Student: The target is a conserved protein from the Sulfolobaceae, and the binder is a 73-residue minibinder.

Target sequence: MYYNKIRVIGNSSLADRIIKLLNEIGYFIVNESENLRVVVGPLSRAIKFANKPVILVTENGEYVIPVNREESGVSLIASLISDMIGGNLILTSKMAEKGVYSVQEFSWVNGLYWTNSEKVKELNKKILKSSKLTVYYDKKIILPEGYSSVEKPCSADIVVGDYDCNSLVLKPYKVVMGLKYYSTIPPEVILYSIRLTLKSIYILNDRVDVIVSPVKDRNIINISTLLGAELFTIYGDTCESMLLQYGGKILLKGVKRAFGLETCLGVVKVEKGIQ

Starting binder: MKFKYKYYRSGDIVNILVKNENGEILALVEILYKDGKIKEYDEFPSHRLTEEEKEIVKEAVELALEKVKKEDQ

A model of the two together, with the target as the first chain:
Amino acid sequence: MYYNKIRVIGNSSLADRIIKLLNEIGYFIVNESENLRVVVGPLSRAIKFANKPVILVTENGEYVIPVNREESGVSLIASLISDMIGGNLILTSKMAEKGVYSVQEFSWVNGLYWTNSEKVKELNKKILKSSKLTVYYDKKIILPEGYSSVEKPCSADIVVGDYDCNSLVLKPYKVVMGLKYYSTIPPEVILYSIRLTLKSIYILNDRVDVIVSPVKDRNIINISTLLGAELFTIYGDTCESMLLQYGGKILLKGVKRAFGLETCLGVVKVEKGIQ
Amino acid sequence: MKFKYKYYRSGDIVNILVKNENGEILALVEILYKDGKIKEYDEFPSHRLTEEEKEIVKEAVELALEKVKKEDQ
């Protein structure tokens, strides 16, 4: 689960700045139905909101602190916020002390999801004890500290793909990049804009499965080939409307880039037995 | 030299792609440049730039605009 619907709690200029910065990179800033809360103020205020994931930002902006649900990817968003405001990220979890990612963080940065929450809990306990989990994969995957590749799928702790075995199965999202533009853009700029968009939600494995664009020129074709992405020509009044026509869930709203480019990001879950 | 850059022109718009000595992109800058003046300035950095990296971007923009001025003469 990606934390892309954020409620910012606080009445200071810092709270307003955080709202502006997150909105500018495509987050949904909301007052209800949020999946993450950013509380600007003292810890005693943040605790009152801790029935959902909470990031504390101190009143002077000096510290950014995940308060709860630290394994769920809250720390990744806290890292983004601390970078944007020039604050210090404070991580207090045992996984942070060991310098390893949780299974949820591993899944998040690689664009993966799980269906077996009990195995996720088991492997989080295992990595805290052994500092090591094994992964089998055949897609673009980054291996953070504590994760190593193996050659045999069902002997691994984690298998990326569509497998029927005792390993934890992590399924790849279909990652959909919207690129709304009408005039030729240099290929380096296209690729840079894609990577900025992925980084804005802490997806780090450089994997895009689908590109949707109103234009199909040589440069976008070269970039789609480089990334191994399918390219679809889809027109829409907004970047989001192009994503919605393809399908799936919008993670990041349309963001204005250089060359008149608008970027947006979506994901599709591929469910077994869907007809 | 500590950095590399490229620039692109389309009408009055100048885009400057700035790289460090290792070829890593530091920023893309988009400038509306008209009548010898910067009318609008947009910056798309890859990360929160250090003070040294900010100076590199500033120098790359200055060099690119010097070339633009000469091309317009």

What is the site like?

Tutor: It includes a target helix bearing Glu188, Val189 and Tyr192, the loop before it, and a strand from Lys256 to Ala258 that leads into Phe259. The binder lays its sheet against this surface. All structures and changes in binding discussed here are predictions, not measurements.

Student: Would the first trial, p.Ser10Asn with p.Glu30Asp, be a step backward for this binder?

Tutor: No, the prediction is more like standing still. On the binder's first strand, Asn10 gains a hydrogen bond to target Ser183, where serine had no steady partner. On the third, the shorter Asp30 still touches target Ala258 and bonds to the Phe259 backbone. Backbone hydrogen bonds from binder Phe44 and Ser46 disappear, perhaps offsetting the gain. The starting design remains the running best.

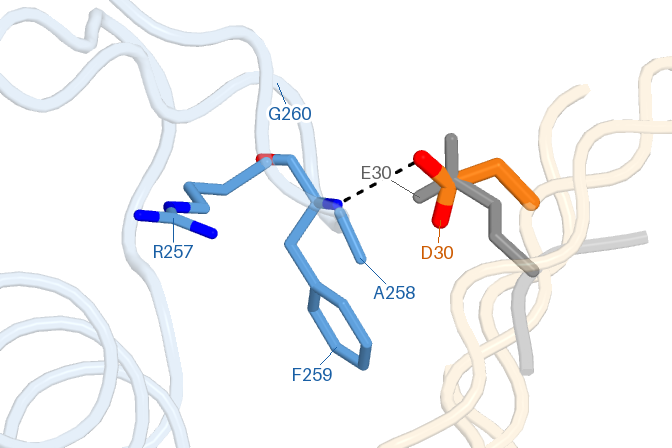
The p.Glu30Asp substitution, with the old side chain gray, the new one orange and target residues Arg257 to Gly260 blue. Each close-up shows one of several predicted models, with close polar atoms joined by dashes; the text follows the consensus of the predictions, so the two can differ.

Student: Does p.Glu30Asp with p.Asp42Glu impair binding?

Tutor: No, it improves predicted binding, and both are carried forward. Binder Asp30 keeps the glutamate's contacts. On the fourth strand, Asp42 had no steady contact, but Glu42 forms a salt bridge with target Lys256. Its extra methylene plausibly supplies the reach, though this trial does not separate the substitutions.

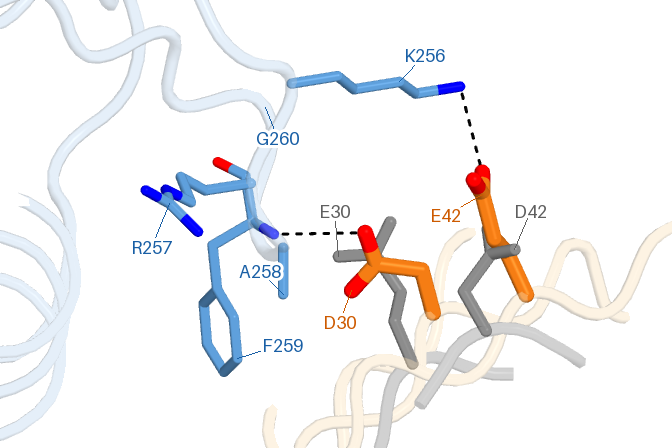
The p.Glu30Asp and p.Asp42Glu substitutions beside target Lys256 to Gly260.

Student: Tell me plainly whether p.Asp30Val helps or harms binding.

Tutor: It harms predicted binding badly. Binder Asp30 touched target Ala258 and hydrogen-bonded to the Phe259 backbone. The variant cannot be placed reliably, so its contacts are unknown, but valine's side chain cannot accept that bond, a likely cause.

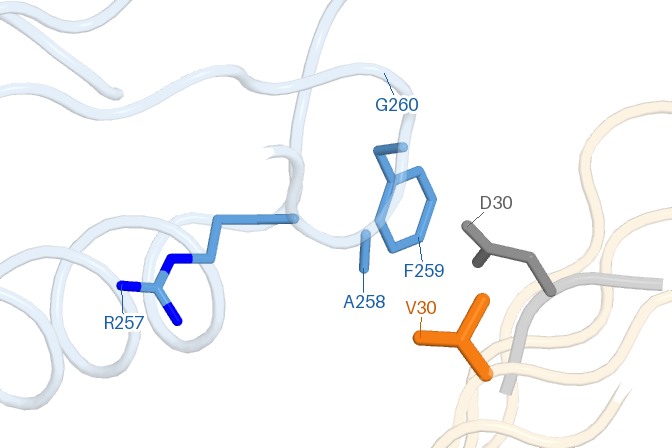
The p.Asp30Val substitution near target Ala258 and Phe259.

Student: Does the p.Phe44Ile variant retain less affinity than the running best?

Tutor: Yes, it is predicted to retain far less. Phe44, on the binder's fourth strand, rested against target Arg257 and Ala258. No dependable arrangement emerges with isoleucine, whose smaller, branched side chain probably cannot replace the flat ring.

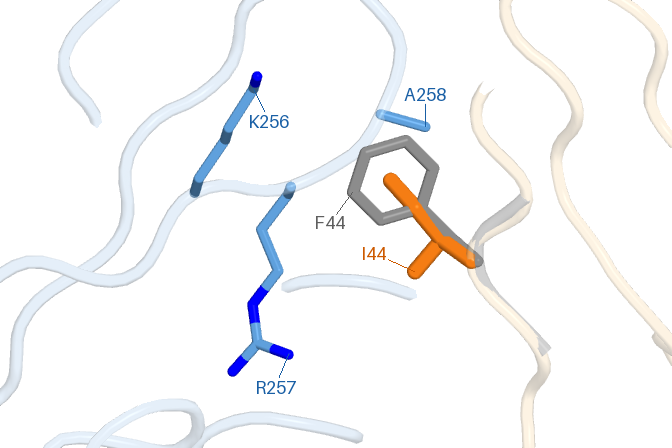
The p.Phe44Ile variant laid onto the earlier pose, with target Lys256, Arg257 and Ala258.

Student: Does p.Glu42Lys give better affinity than the running best has?

Tutor: No, much poorer predicted affinity, and the binder's placement becomes uncertain. Binder Glu42 paired with target Lys256, so reversing its charge presumably turns attraction into repulsion.

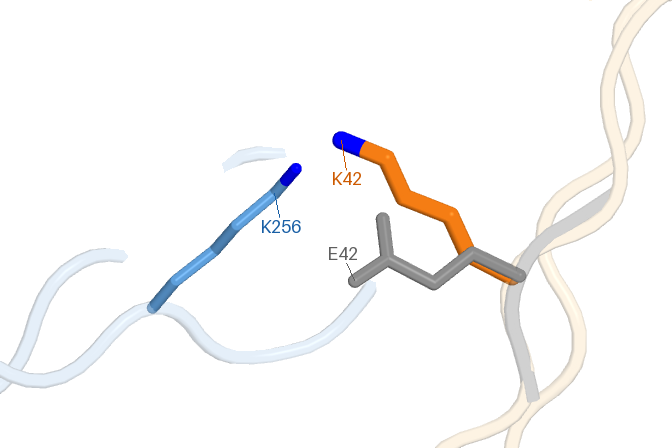
The p.Glu42Lys variant laid onto the earlier pose, beside target Lys256.

Student: Would p.Asn15His with p.Asp72Asn be a step backward?

Tutor: No, a predicted step forward, and both are kept. On the binder's second strand, His15 lies against target Phe259, as asparagine did. Position 72, in the binder's helix, has no steady target contact either way. Binder Glu42 adds packing against target Lys256, but the contacts do not reveal which substitution helps.

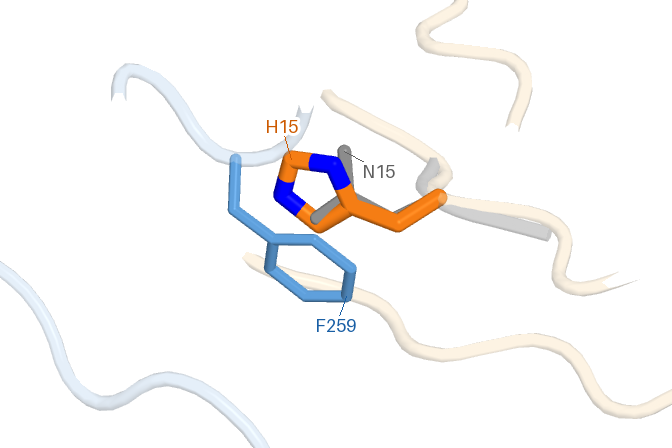
The p.Asn15His substitution beside target Phe259.

Student: Does p.Leu28Trp with p.Arg48Lys impair binding?

Tutor: Yes, modelled binding is severely impaired, with no trustworthy pose. Leu28, on the binder's third strand, nestled among target Val189, Tyr192 and Ala258, where tryptophan may be too bulky. Arg48, in a binder loop, bonded to the backbone of target Asp83 and touched Gly86; lysine keeps the charge but changes the bonding geometry. Either could be responsible.

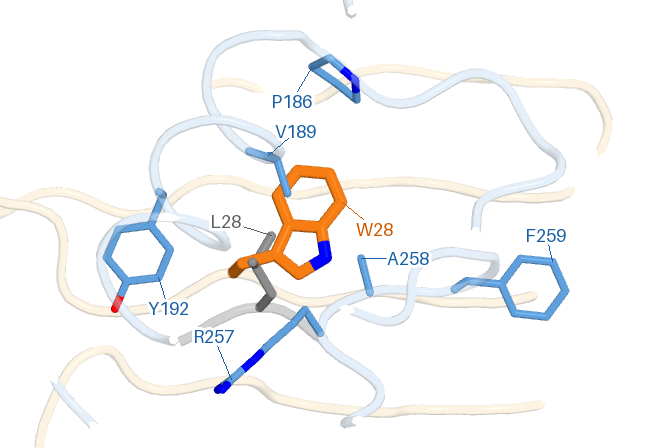
The p.Leu28Trp substitution among target Val189, Tyr192 and Ala258.

Student: Tell me plainly whether p.Phe44Asn with p.Arg48Met helps or harms.

Tutor: It greatly harms predicted binding and leaves the pose unresolved. Small, polar asparagine removes the binder ring that lay along target Lys256, Arg257 and Ala258. Methionine cannot donate arginine's hydrogen bond to target Asp83. Both losses may contribute.

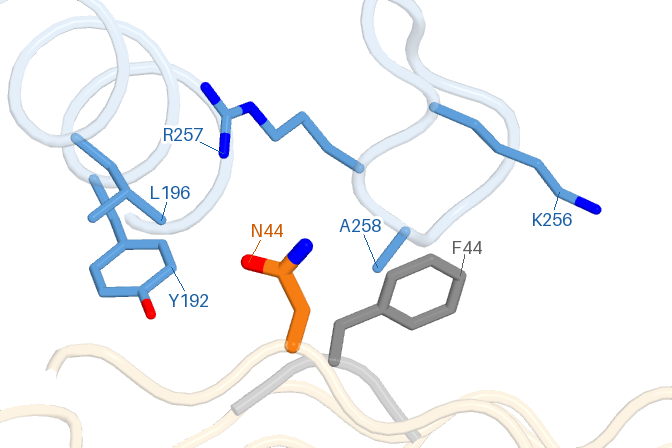
The p.Phe44Asn substitution with target Tyr192, Leu196 and Lys256 to Ala258.

Student: Does the variant with p.Phe44Thr and p.Arg48Leu retain less affinity?

Tutor: Yes, far less is expected, again without a reliable pose. Threonine offers the target strand much less surface than phenylalanine, and leucine's side chain cannot bond to target Asp83. The earlier isoleucine result makes binder position 44 a suspect, without clearing position 48.

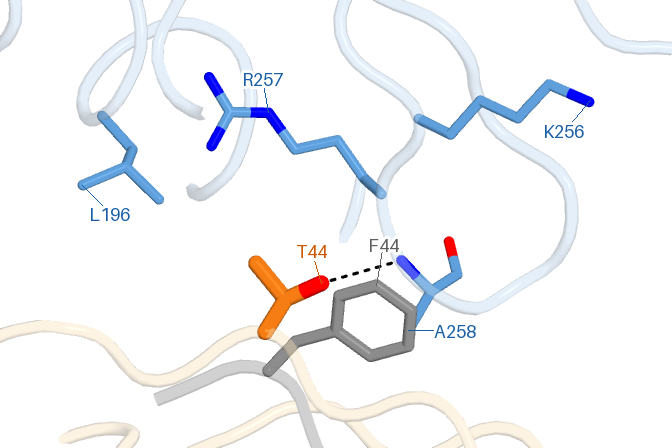
The p.Phe44Thr substitution with target Leu196 and Lys256 to Ala258.

Student: Does p.Leu17Phe with p.Lys19Leu give better affinity?

Tutor: No, much poorer computed affinity. Both sit on the binder's second strand. Leu17 touched target Glu188, and phenylalanine also reaches Pro186, Val189 and Phe259. However, binder Tyr8 loses its packing against Pro186 and Phe259, and Leu19 gives up lysine's salt bridge to Glu188. The new ring may simply displace a neighbor while a charge pair is lost.

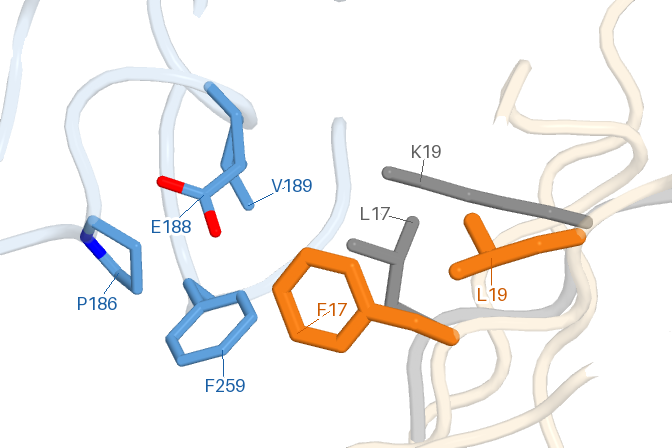
The p.Leu17Phe and p.Lys19Leu substitutions with target Pro186, Glu188, Val189 and Phe259.

Student: Would p.His15Asn with p.Phe44Tyr be a step backward?

Tutor: Yes, predicted binding worsens sharply, and no convincing complex emerges. Binder Asn15 was tolerated beside target Phe259 earlier, so suspicion falls on Tyr44, whose added hydroxyl may fit poorly where phenylalanine met target Lys256 to Ala258. That is an inference, since both change together.

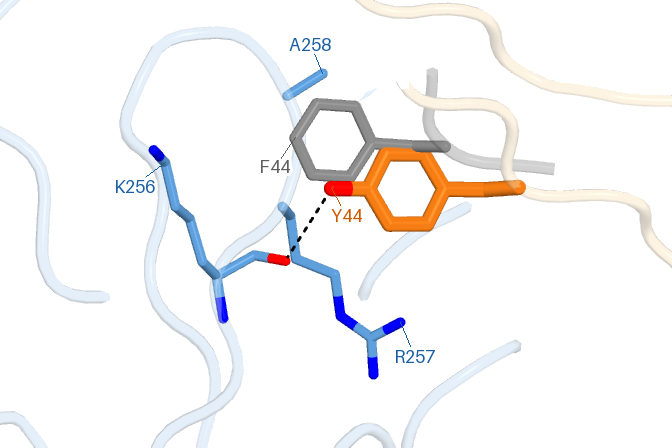
The p.Phe44Tyr substitution beside target Lys256, Arg257 and Ala258.

Student: Does p.His15Tyr impair binding?

Tutor: No, it improves modelled binding and joins the running best. Histidine leaned on target Phe259, whereas Tyr15 covers target Pro186 and Val189 and hydrogen-bonds to the Phe259 backbone. A longer aromatic side chain with a polar tip seems to suit this nonpolar patch beside an available backbone group. Binder Tyr8 and Ser10 also gain hydrogen bonds, to target Glu188 and the Thr184 backbone respectively, and binder Ile13 meets Phe259. In exchange, Tyr8 leaves Phe259, and binder Arg48 loses its bond to the target's Asp83 backbone.

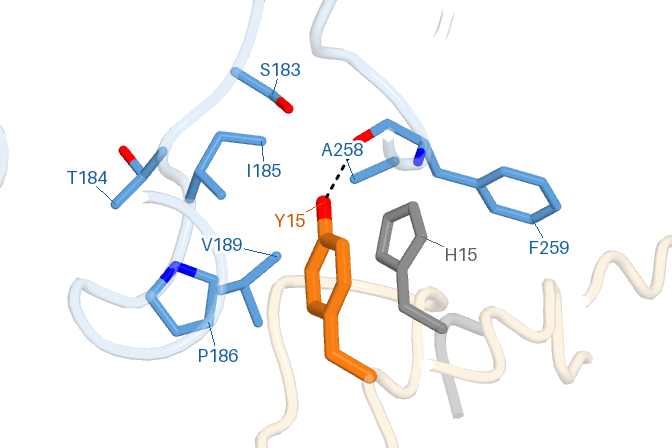
The p.His15Tyr substitution with target Thr184, Pro186, Val189 and Phe259.

Student: Tell me plainly whether p.Leu32Tyr with p.Pro45Ile helps or harms.

Tutor: It harms predicted binding greatly. Binder Leu32, on the third strand, only grazed target Phe259, and Pro45, on the fourth, brushed target Tyr192 and Leu196. Neither replacement makes steady contact. The binder shifts, losing the contacts its Tyr8, Ser10 and Ile13 had just gained, so one or both original residues may help seat the sheet.

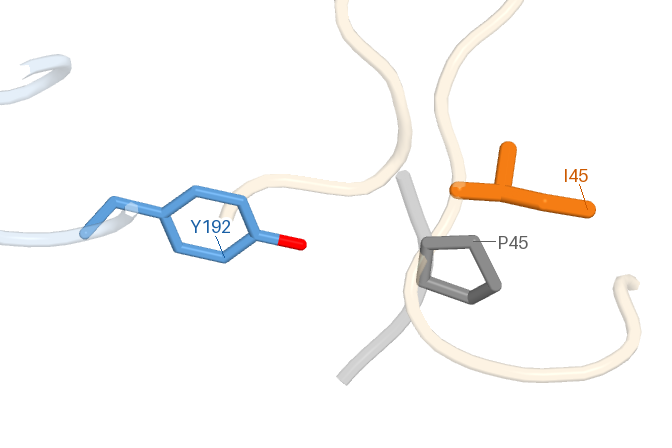
The p.Pro45Ile substitution near target Tyr192.

Student: Does the variant with p.Leu17Ile and p.Glu40Asp retain less affinity?

Tutor: Yes, far less, by prediction. Binder Ile17 keeps target Glu188 but trades Tyr192 for Val189 and Phe259. On the binder's fourth strand, the shorter Asp40 loses glutamate's packing against Phe259. The hydrogen bonds from binder Tyr8 and Ser10 also vanish. Altered branching, reduced reach or both may be to blame.

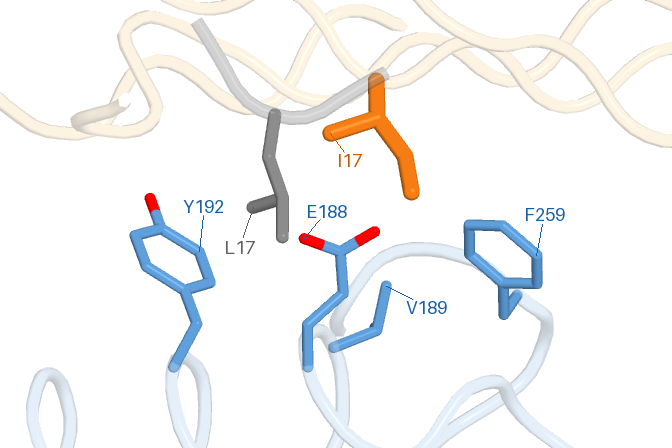
The p.Leu17Ile substitution with target Glu188, Val189, Tyr192 and Phe259.

Student: Does p.Ile13Met with p.Lys19Val give better affinity?

Tutor: No, much poorer expected affinity. On the binder's second strand, Ile13 rested against target Phe259, while Lys19 only skimmed target Glu188. Neither replacement holds a contact, the pose moves, and binder Tyr15 leaves target Pro186. Flexible methionine may support Phe259 less well, although the lost positive charge could matter too.

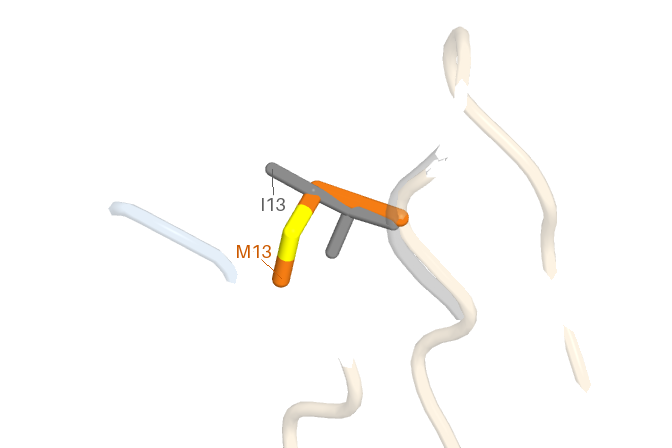
The p.Ile13Met substitution, with the old binder laid onto the new pose and no target residue close enough to draw.

Student: Would p.Glu42Leu be a step backward?

Tutor: Yes, a large one in predicted binding. Binder Glu42 lay against target Lys256 and Phe259 and formed a salt bridge with the lysine; leucine hardly reaches Lys256. The binder shifts, and its Lys6 loses a salt bridge to target Glu188. Alongside the aspartate and lysine results, this suggests position 42 needs both negative charge and length.

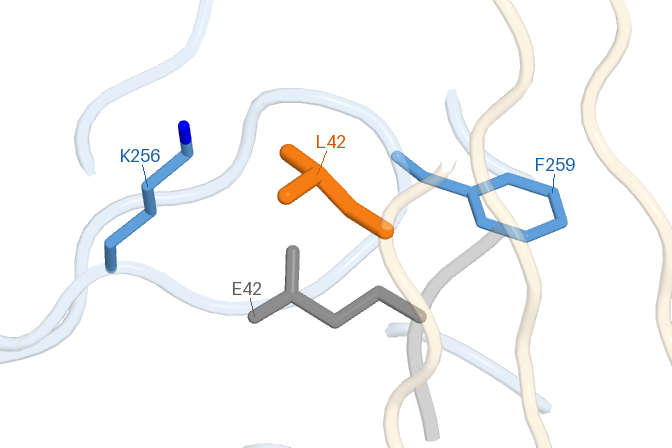
The p.Glu42Leu substitution with target Lys256 and Phe259.

Student: Does p.Leu32Tyr alone impair binding?

Tutor: Yes, computed binding is heavily impaired, even with binder Pro45 intact. Leucine's light touch on target Phe259 disappears, the pose shifts, and binder Lys6, Tyr8 and Ser10 lose their polar links to target Glu188 and Thr184. So faint an original contact hardly explains this; perhaps the larger ring disturbs how the sheet sits.

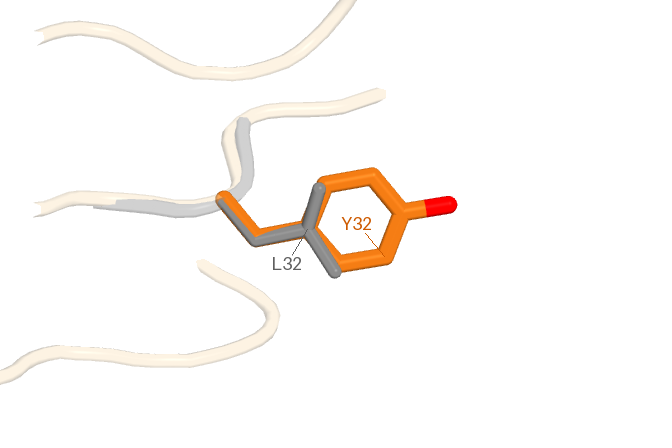
The p.Leu32Tyr substitution, with the old binder laid onto the new pose and no target residue near enough to show.

Student: Which design is best overall?

Tutor: The one carrying p.Asn15Tyr, p.Glu30Asp, p.Asp42Glu and p.Asp72Asn. It is predicted to bind far better than the start, with a confidently modelled interface.

Final binder: MKFKYKYYRSGDIVYILVKNENGEILALVDILYKDGKIKEYEEFPSHRLTEEEKEIVKEAVELALEKVKKENQ

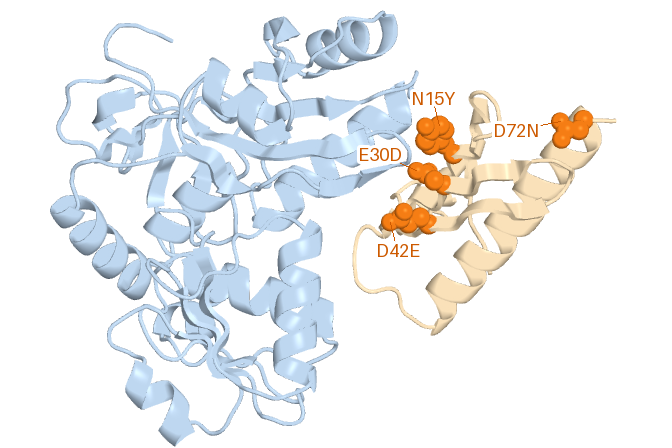
The final complex, with the target pale blue, the binder pale orange and side chains that differ from the start as orange spheres.

Student: So what does this target want from a binder?

Tutor: The predictions favor a closely fitted nonpolar center. Binder Phe44 lies along target Lys256 to Ala258, binder Leu17, Ile25 and Leu28 gather around target Tyr192, and binder Ile13 meets target Phe259. For hydrogen bonds to the Phe259 backbone, they favor tyrosine at binder position 15 and a carboxylate at 30. Around that center, they favor complementary charges: binder Glu42 for target Lys256, and binder Lys6 for target Glu188.

They disfavor valine at binder position 30, lysine or leucine at 42, tyrosine at 32 and isoleucine at 44. Other replacements of Phe44, and larger rings at 17 or 28, also look risky, though that evidence comes only from paired substitutions.